# Side-chain changes in a minibinder against a Trichoderma Kp4 domain protein

The target was a killer toxin Kp4 domain-containing protein from Trichoderma.

Target sequence: MRSSSFIAVAAAAAQGVAGLGINCHGDVYCGTVYLNGGTLSDFENIFNKLDDKRKYQNGEDVGCVQHLVGHLTGNFMATICAYIQNAKDDTTGATLKSVYKELQQYGCAVCGSVPLLYAKGDDDVNHGELTINIVDDLPENCKINEPCSAS

Starting binder sequence: NLIFAFMTDDEIDAVVQKTVDKVEDFLEEQGQDGFEDSFRKFKKDLRKMYMDTKKKLREKLAQ

Predicted structure:
Amino acid sequence: MRSSSFIAVAAAAAQGVAGLGINCHGDVYCGTVYLNGGTLSDFENIFNKLDDKRKYQNGEDVGCVQHLVGHLTGNFMATICAYIQNAKDDTTGATLKSVYKELQQYGCAVCGSVPLLYAKGDDDVNHGELTINIVDDLPENCKINEPCSAS
Amino acid sequence: NLIFAFMTDDEIDAVVQKTVDKVEDFLEEQGQDGFEDSFRKFKKDLRKMYMDTKKKLREKLAQ
């Protein structure tokens, strides 16, 4: 059994339950990104460059990276973006930086979601979340490895 | 890249299945389940990707 639950159970089982809104769910292609060396930390430079005061609305893209998914061809690239879902109110670059760190600390390898209001004790993703996942196309307002332009 | 041009269909299928198994293991480790339909689609897409690459490379070599 390849389960790492031995390590995760010893340290994270109760903490995983305590982080009810944080999850590492994503597209199947998140796995091929991992096999090709992509990780959640690929977004660090994007988040470090966010303007703390810039406001983001629901559905807005924060930043994107690309990775190979067809490792032998070199021509098949997946685009992974950070974006906002289910938000009722605008959020800020400062909040996005904070919740991205929570997602990293939770231990997601590549893709995942974290509630925008997590620091305030609201762990319900239906009240807004930062999501990192595979997207079909690079958004027009985004350049790879940079914060996306305001829409 | 040229390795695909000379792989048999059976060799490509074996690589596809090995990749699918590794991705399944990764998703289970991340706490995801219930992906049977997604894995069928993923396997089909991955196989198509590799077979299309093989076809394209062989066409270039024949020209």

The structures and binding outcomes described here are all predictions, with no laboratory measurement behind them.

## Helix 2 and the loop after it

The first variant, Val23Met in the binder's second helix, ranked far lower than the starting design. Valine had rested against target Val28, Gly31 and Thr32, whereas the methionine variant could not be placed reliably on the target. A short side chain lets two helices approach closely, especially opposite a glycine, so methionine may simply have been too long.

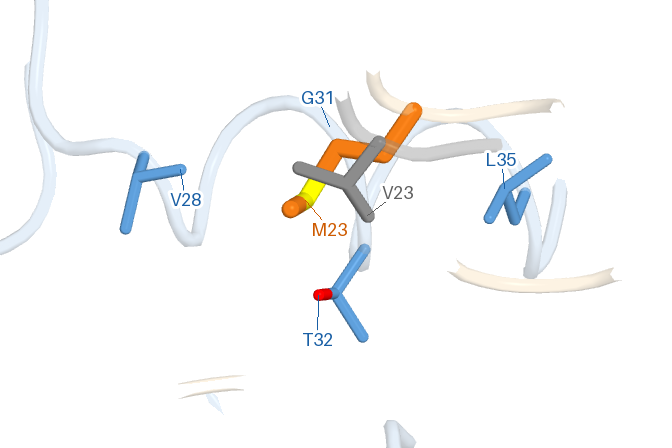
Val23Met beside target Val28, Gly31, Thr32 and Leu35, with the old side chain in gray, the new one in orange and target residues in blue. Each close-up shows one of several predicted models, with close polar atoms joined by dashes; some don't hold up in repeat predictions, and the text doesn't count them.

Gln32His, in the binder loop after helix 2, came out behind in the prediction. Glutamine had touched target His25 and hydrogen-bonded to the backbone of target Gly26. With histidine the binding arrangement was uncertain, perhaps because a rigid ring could not put a polar atom where the flexible amide had reached.

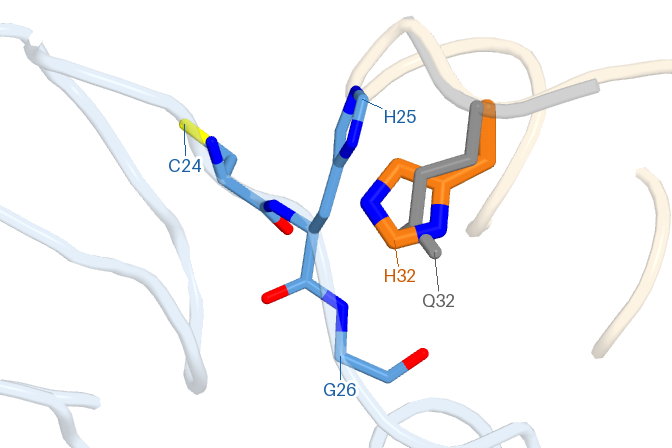
Gln32His laid onto the earlier pose, near target Cys24, His25 and Gly26.

Gln30Phe, at the end of helix 2, brought a large predicted loss. The binder's glutamine had lain against target Cys24 and formed a hydrogen bond with the backbone of target Ala109. Phenylalanine is bulkier and cannot make that bond, and either difference could explain why no dependable complex emerged.

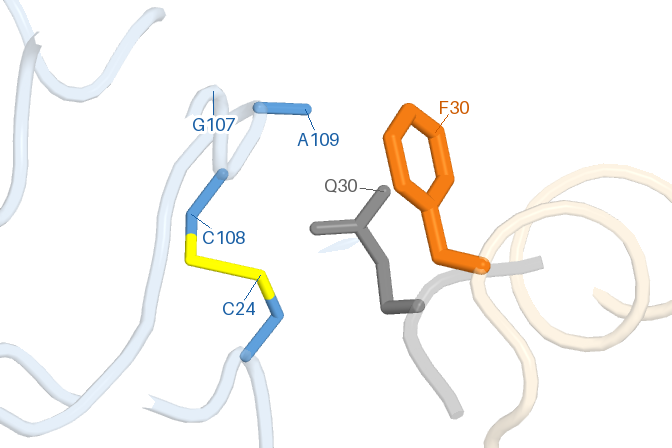
Gln30Phe with target Cys24, Gly107, Cys108 and Ala109.

## The N-terminal end and the loop at position 32

Phe4Ile, in helix 1, ranked about level with the starting design, which remained the running best. Isoleucine met target Leu72 and Thr73 just as phenylalanine had, suggesting that this patch did not require an aromatic ring.

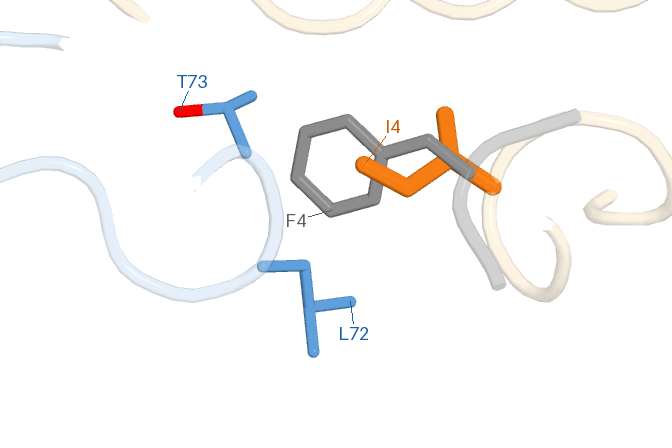
Phe4Ile next to target Leu72 and Thr73.

Back in the loop, Gln32Phe ranked lower. The mutation removed the amide that had bonded to target Gly26, and the binder's placement became unclear. A ring might in principle stack against target His25, but nothing indicated that it made up for the loss.

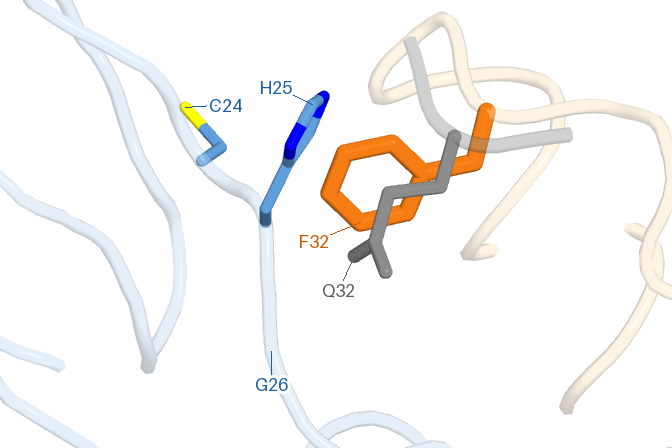
Gln32Phe with target Cys24, His25 and Gly26.

Gln32Met was predicted to destabilize the complex, and it left no trustworthy contacts to inspect. Methionine resembles glutamine in length and flexibility but lacks the amide. Together with the histidine and phenylalanine results, this suggested that a well-placed hydrogen bond to target Gly26 mattered more than filling the space.

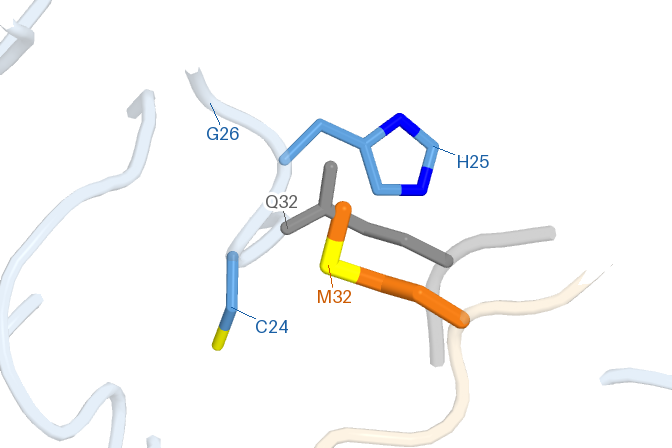
Gln32Met beside target Cys24, His25 and Gly26.

The double mutation Asn1Glu/Thr19Glu came out behind the starting design. Binder Asn1 had touched target Thr73, while Thr19 in helix 2 had only grazed target Thr32 and Leu35. The variant had no well-defined position on the target. Negative charge beside these uncharged residues may have been costly, but the effects of the two mutations could not be separated.

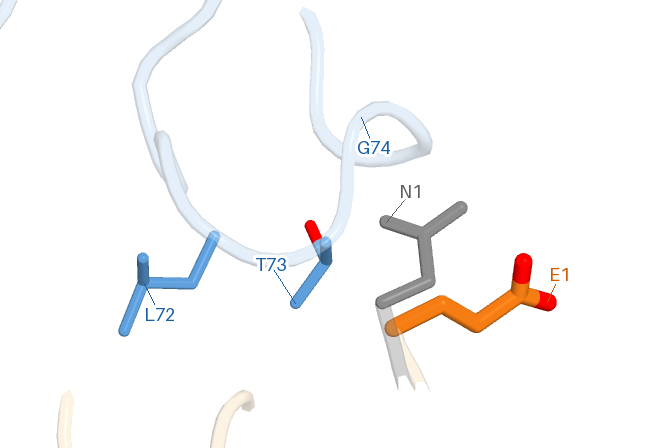
Asn1Glu laid onto the earlier pose, near target Leu72, Thr73 and Gly74.

Phe4Leu/Leu46Glu gave a predicted gain and became the running best. Binder Leu4 kept the contact with target Thr73 but gave up Leu72. In helix 3, Leu46 had brushed target Tyr29 and Val69, and the new glutamate brushed only Tyr29. Elsewhere, binder Tyr50 came to rest on target Leu72, while binder Val23 lost its contact with target Val28. The gain may have reflected this redistribution of packing, and neither mutation could be credited alone.

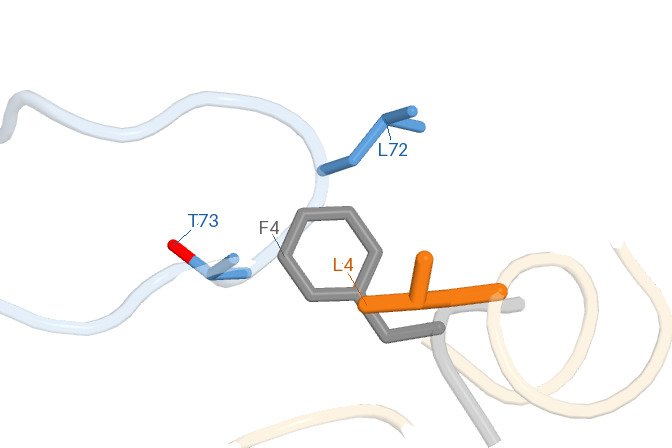
Phe4Leu with target Leu72 and Thr73.

## The aromatic centre and its neighbours

On that new background, Phe26Asn in helix 2 ranked far lower. The binder's ring had spanned target Cys30, Gly31 and Tyr34 in a helical stretch, along with Ala109 and Val110 in a loop. With asparagine, no convincing bound arrangement was found. A small polar side chain probably could not cover such a broad, largely nonpolar patch.

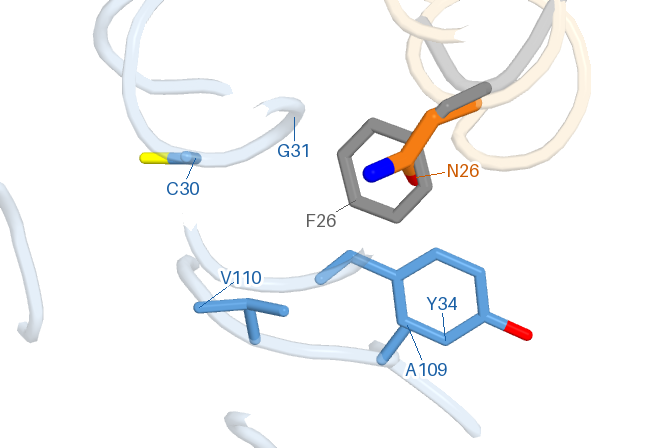
Phe26Asn laid onto the earlier pose, among target Cys30, Gly31, Tyr34, Ala109 and Val110.

A large predicted loss followed Met7Arg/Phe42Ile. Binder Met7, in a loop, had leaned on target Leu72, and Phe42 in helix 3 had covered target Val28, Tyr29 and Thr32. The variant could not be positioned with any certainty. It put a charge at one hydrophobic contact and shrank another, and either change might have been responsible.

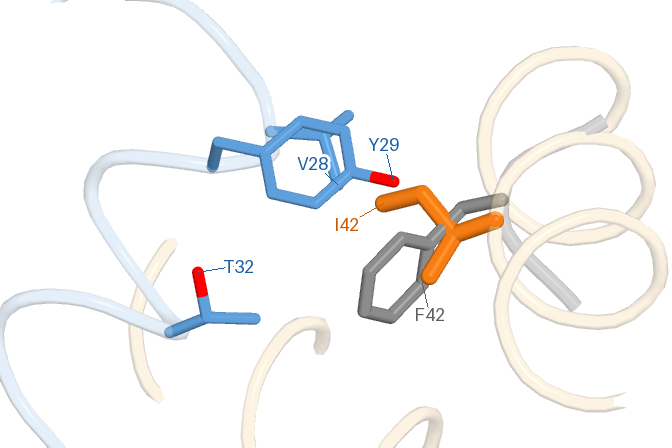
Phe42Ile laid onto the earlier pose, with target Val28, Tyr29 and Thr32.

Gln32His, now made on the Phe4Leu/Leu46Glu background, ranked lower than the running best. This time the contacts could be read: histidine held neither target His25 nor the Gly26 backbone, and binder Phe26 lost target Cys30. Binder Glu46 gained a hydrogen bond to target His71, which binder Met49 and Tyr50 also reached. Those additions apparently did not offset the loss of the loop's anchor.

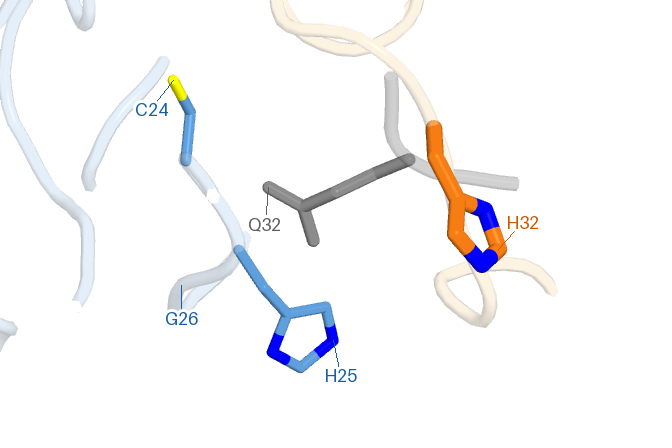
Gln32His near target Cys24, His25 and Gly26.

Met49Leu, in helix 3, left the ranking essentially unchanged and was not kept. Methionine had contacted target Thr73 and Phe76, whereas the shorter leucine reached only Thr73, and binder Val23 lost touch with target Thr32. The contact with target Phe76 therefore seemed to contribute little.

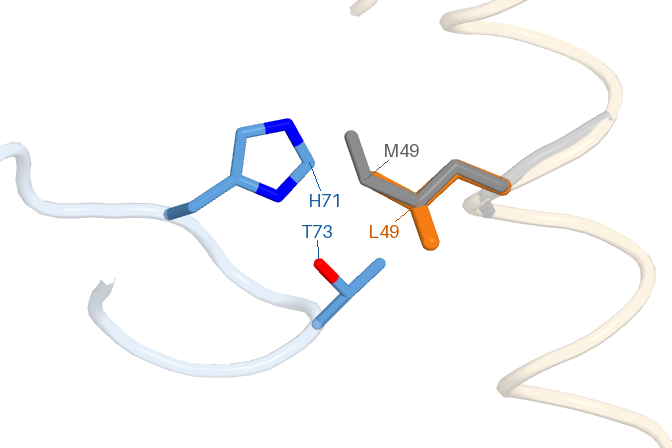
Met49Leu with target His71 and Thr73, the old binder laid onto the new pose.

Phe42Leu came out far behind in the prediction. Without the ring that had covered target Val28, Tyr29 and Thr32, the binder had no reliable placement. This single mutation isolated position 42 and implied that being hydrophobic was not enough there: the size and flat face of phenylalanine probably mattered.

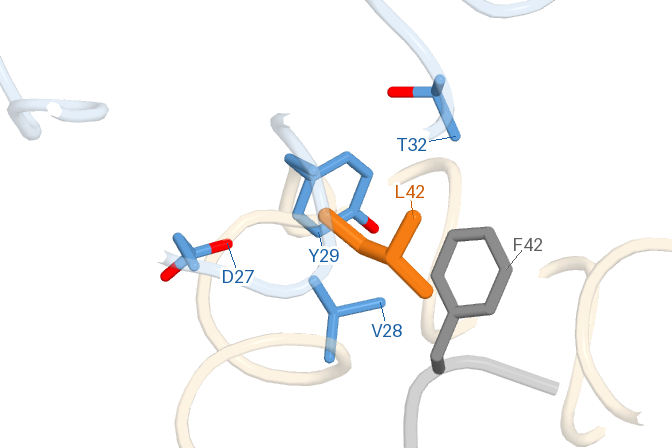
Phe42Leu laid onto the earlier pose, beside target Asp27, Val28, Tyr29 and Thr32.

## Helix 3 and the edges of the interface

Glu46Asp was a predicted loss. The binder's glutamate had made only glancing contact with target Tyr29, and aspartate made no lasting contact at all. Both carry the same charge, so shorter reach or aspartate's poorer fit within a helix was a plausible cause.

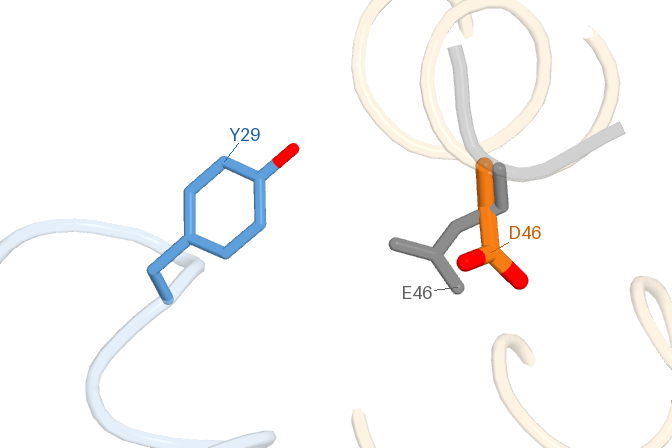
Glu46Asp near target Tyr29.

Met51Ile, also in helix 3, roughly tied with the running best and was not carried forward. Neither side chain engaged the target consistently. Binder Met49 and Tyr50 picked up contacts with target His71, a reminder that added contacts need not raise a design's rank.

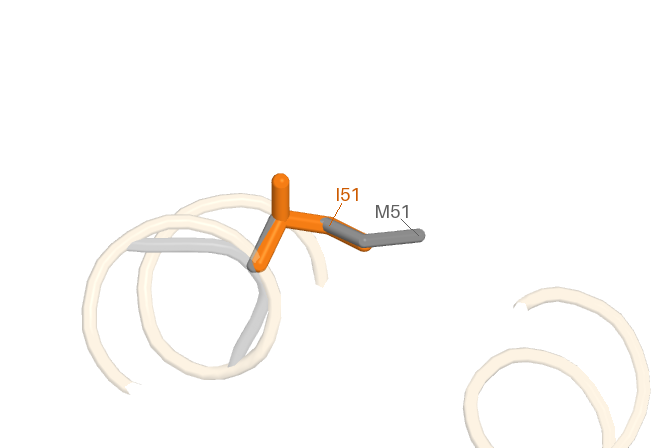
Met51Ile with the old binder laid onto the new pose and no target residue close enough to draw.

Glu29Ser, in helix 2, ranked higher and joined Phe4Leu/Leu46Glu in the running best. Neither glutamate nor serine made a persistent contact with the target, so the contacts did not explain the result. Removing a negative charge might have acted at a distance, but that remained conjecture.

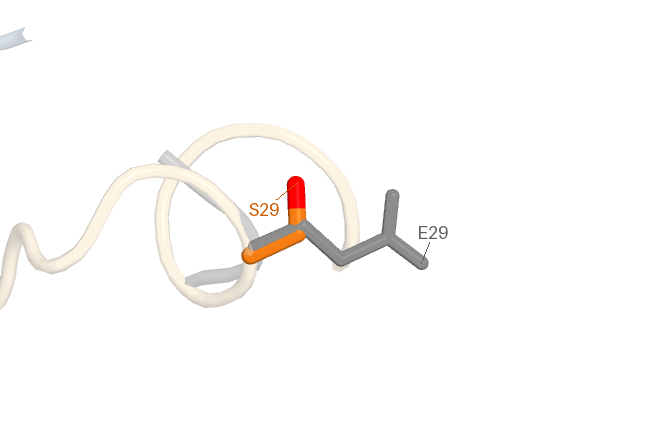
Glu29Ser with the old binder laid onto the new pose and no target residue within drawing range.

Thr53Leu, further along helix 3, was predicted to destabilize the complex. Threonine had sat against target Thr73, which leucine only skimmed as the binder shifted. Binder Asn1 lost its backbone-to-backbone hydrogen bond with target Leu72, and binder Met49 and Tyr50 both left target Thr73, although Met49 gained target His71. The larger side chain may have pushed this end of the interface out of alignment.

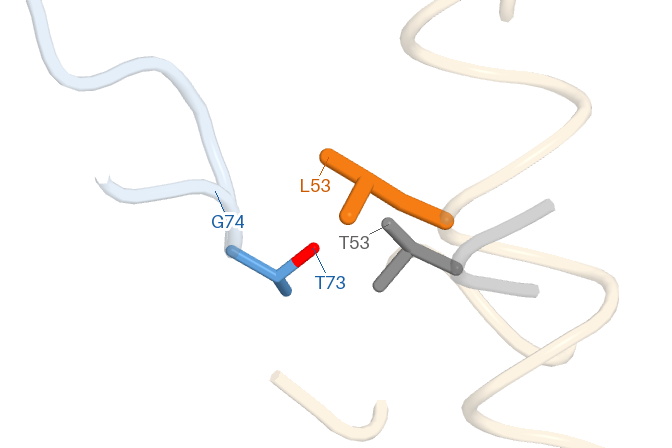
Thr53Leu beside target Thr73 and Gly74.

Phe39Leu, early in helix 3, came out far ahead in the prediction and was kept. Phenylalanine had pressed against target Val28, while leucine touched it only lightly. Further along the helix, binder Glu46 now lay against target His71 and hydrogen-bonded to it, and binder Tyr50 reached the same histidine. Binder Val23 lost target Thr32, and the backbone of binder Gly31 lost a hydrogen bond to target His25. The smaller side chain may have let helix 3 settle more favorably. Contacts with target His71 were unlikely to be the whole reason, since they had also appeared in variants that ranked level or lower.

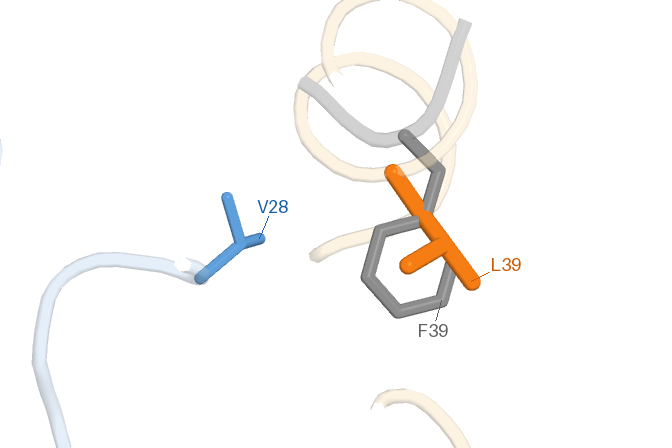
Phe39Leu next to target Val28.

## The whole interface

The best design overall was Phe4Leu/Glu29Ser/Phe39Leu/Leu46Glu, which ranked far higher than the start and had a confidently predicted interface.

Final binder sequence: NLILAFMTDDEIDAVVQKTVDKVEDFLESQGQDGFEDSLRKFKKDERKMYMDTKKKLREKLAQ

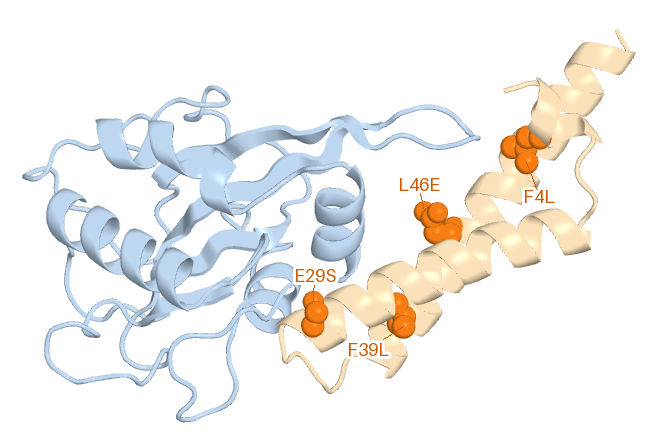
The final complex, with the target in pale blue, the binder in pale orange and the side chains that differ from the start as orange spheres.

The predictions favored a closely fitted hydrophobic centre over the target's helical stretch from Val28 to Leu35. Binder Phe26 and Phe42 supplied the broad aromatic surfaces, with a compact Val23 alongside and further packing from Lys22 and Leu27. Beside this centre, they favored glutamines at binder positions 30 and 32, whose amides reached the target backbone at Ala109 and Gly26.

At the other end, binder Asn1, Leu4, Met7, Glu46, Met49, Tyr50 and Thr53 gathered around the target loop from His71 to Thr73. Binder positions 4 and 49 tolerated the other hydrophobic side chains tried, while glutamate was preferred to aspartate at 46. Elsewhere on the binder, leucine was strongly preferred to phenylalanine at 39, and serine ranked above glutamate at 29. The changes to avoid, by these predictions, were removing the rings at 26 or 42, replacing the amides at 30 or 32, and adding bulk at 23 or 53.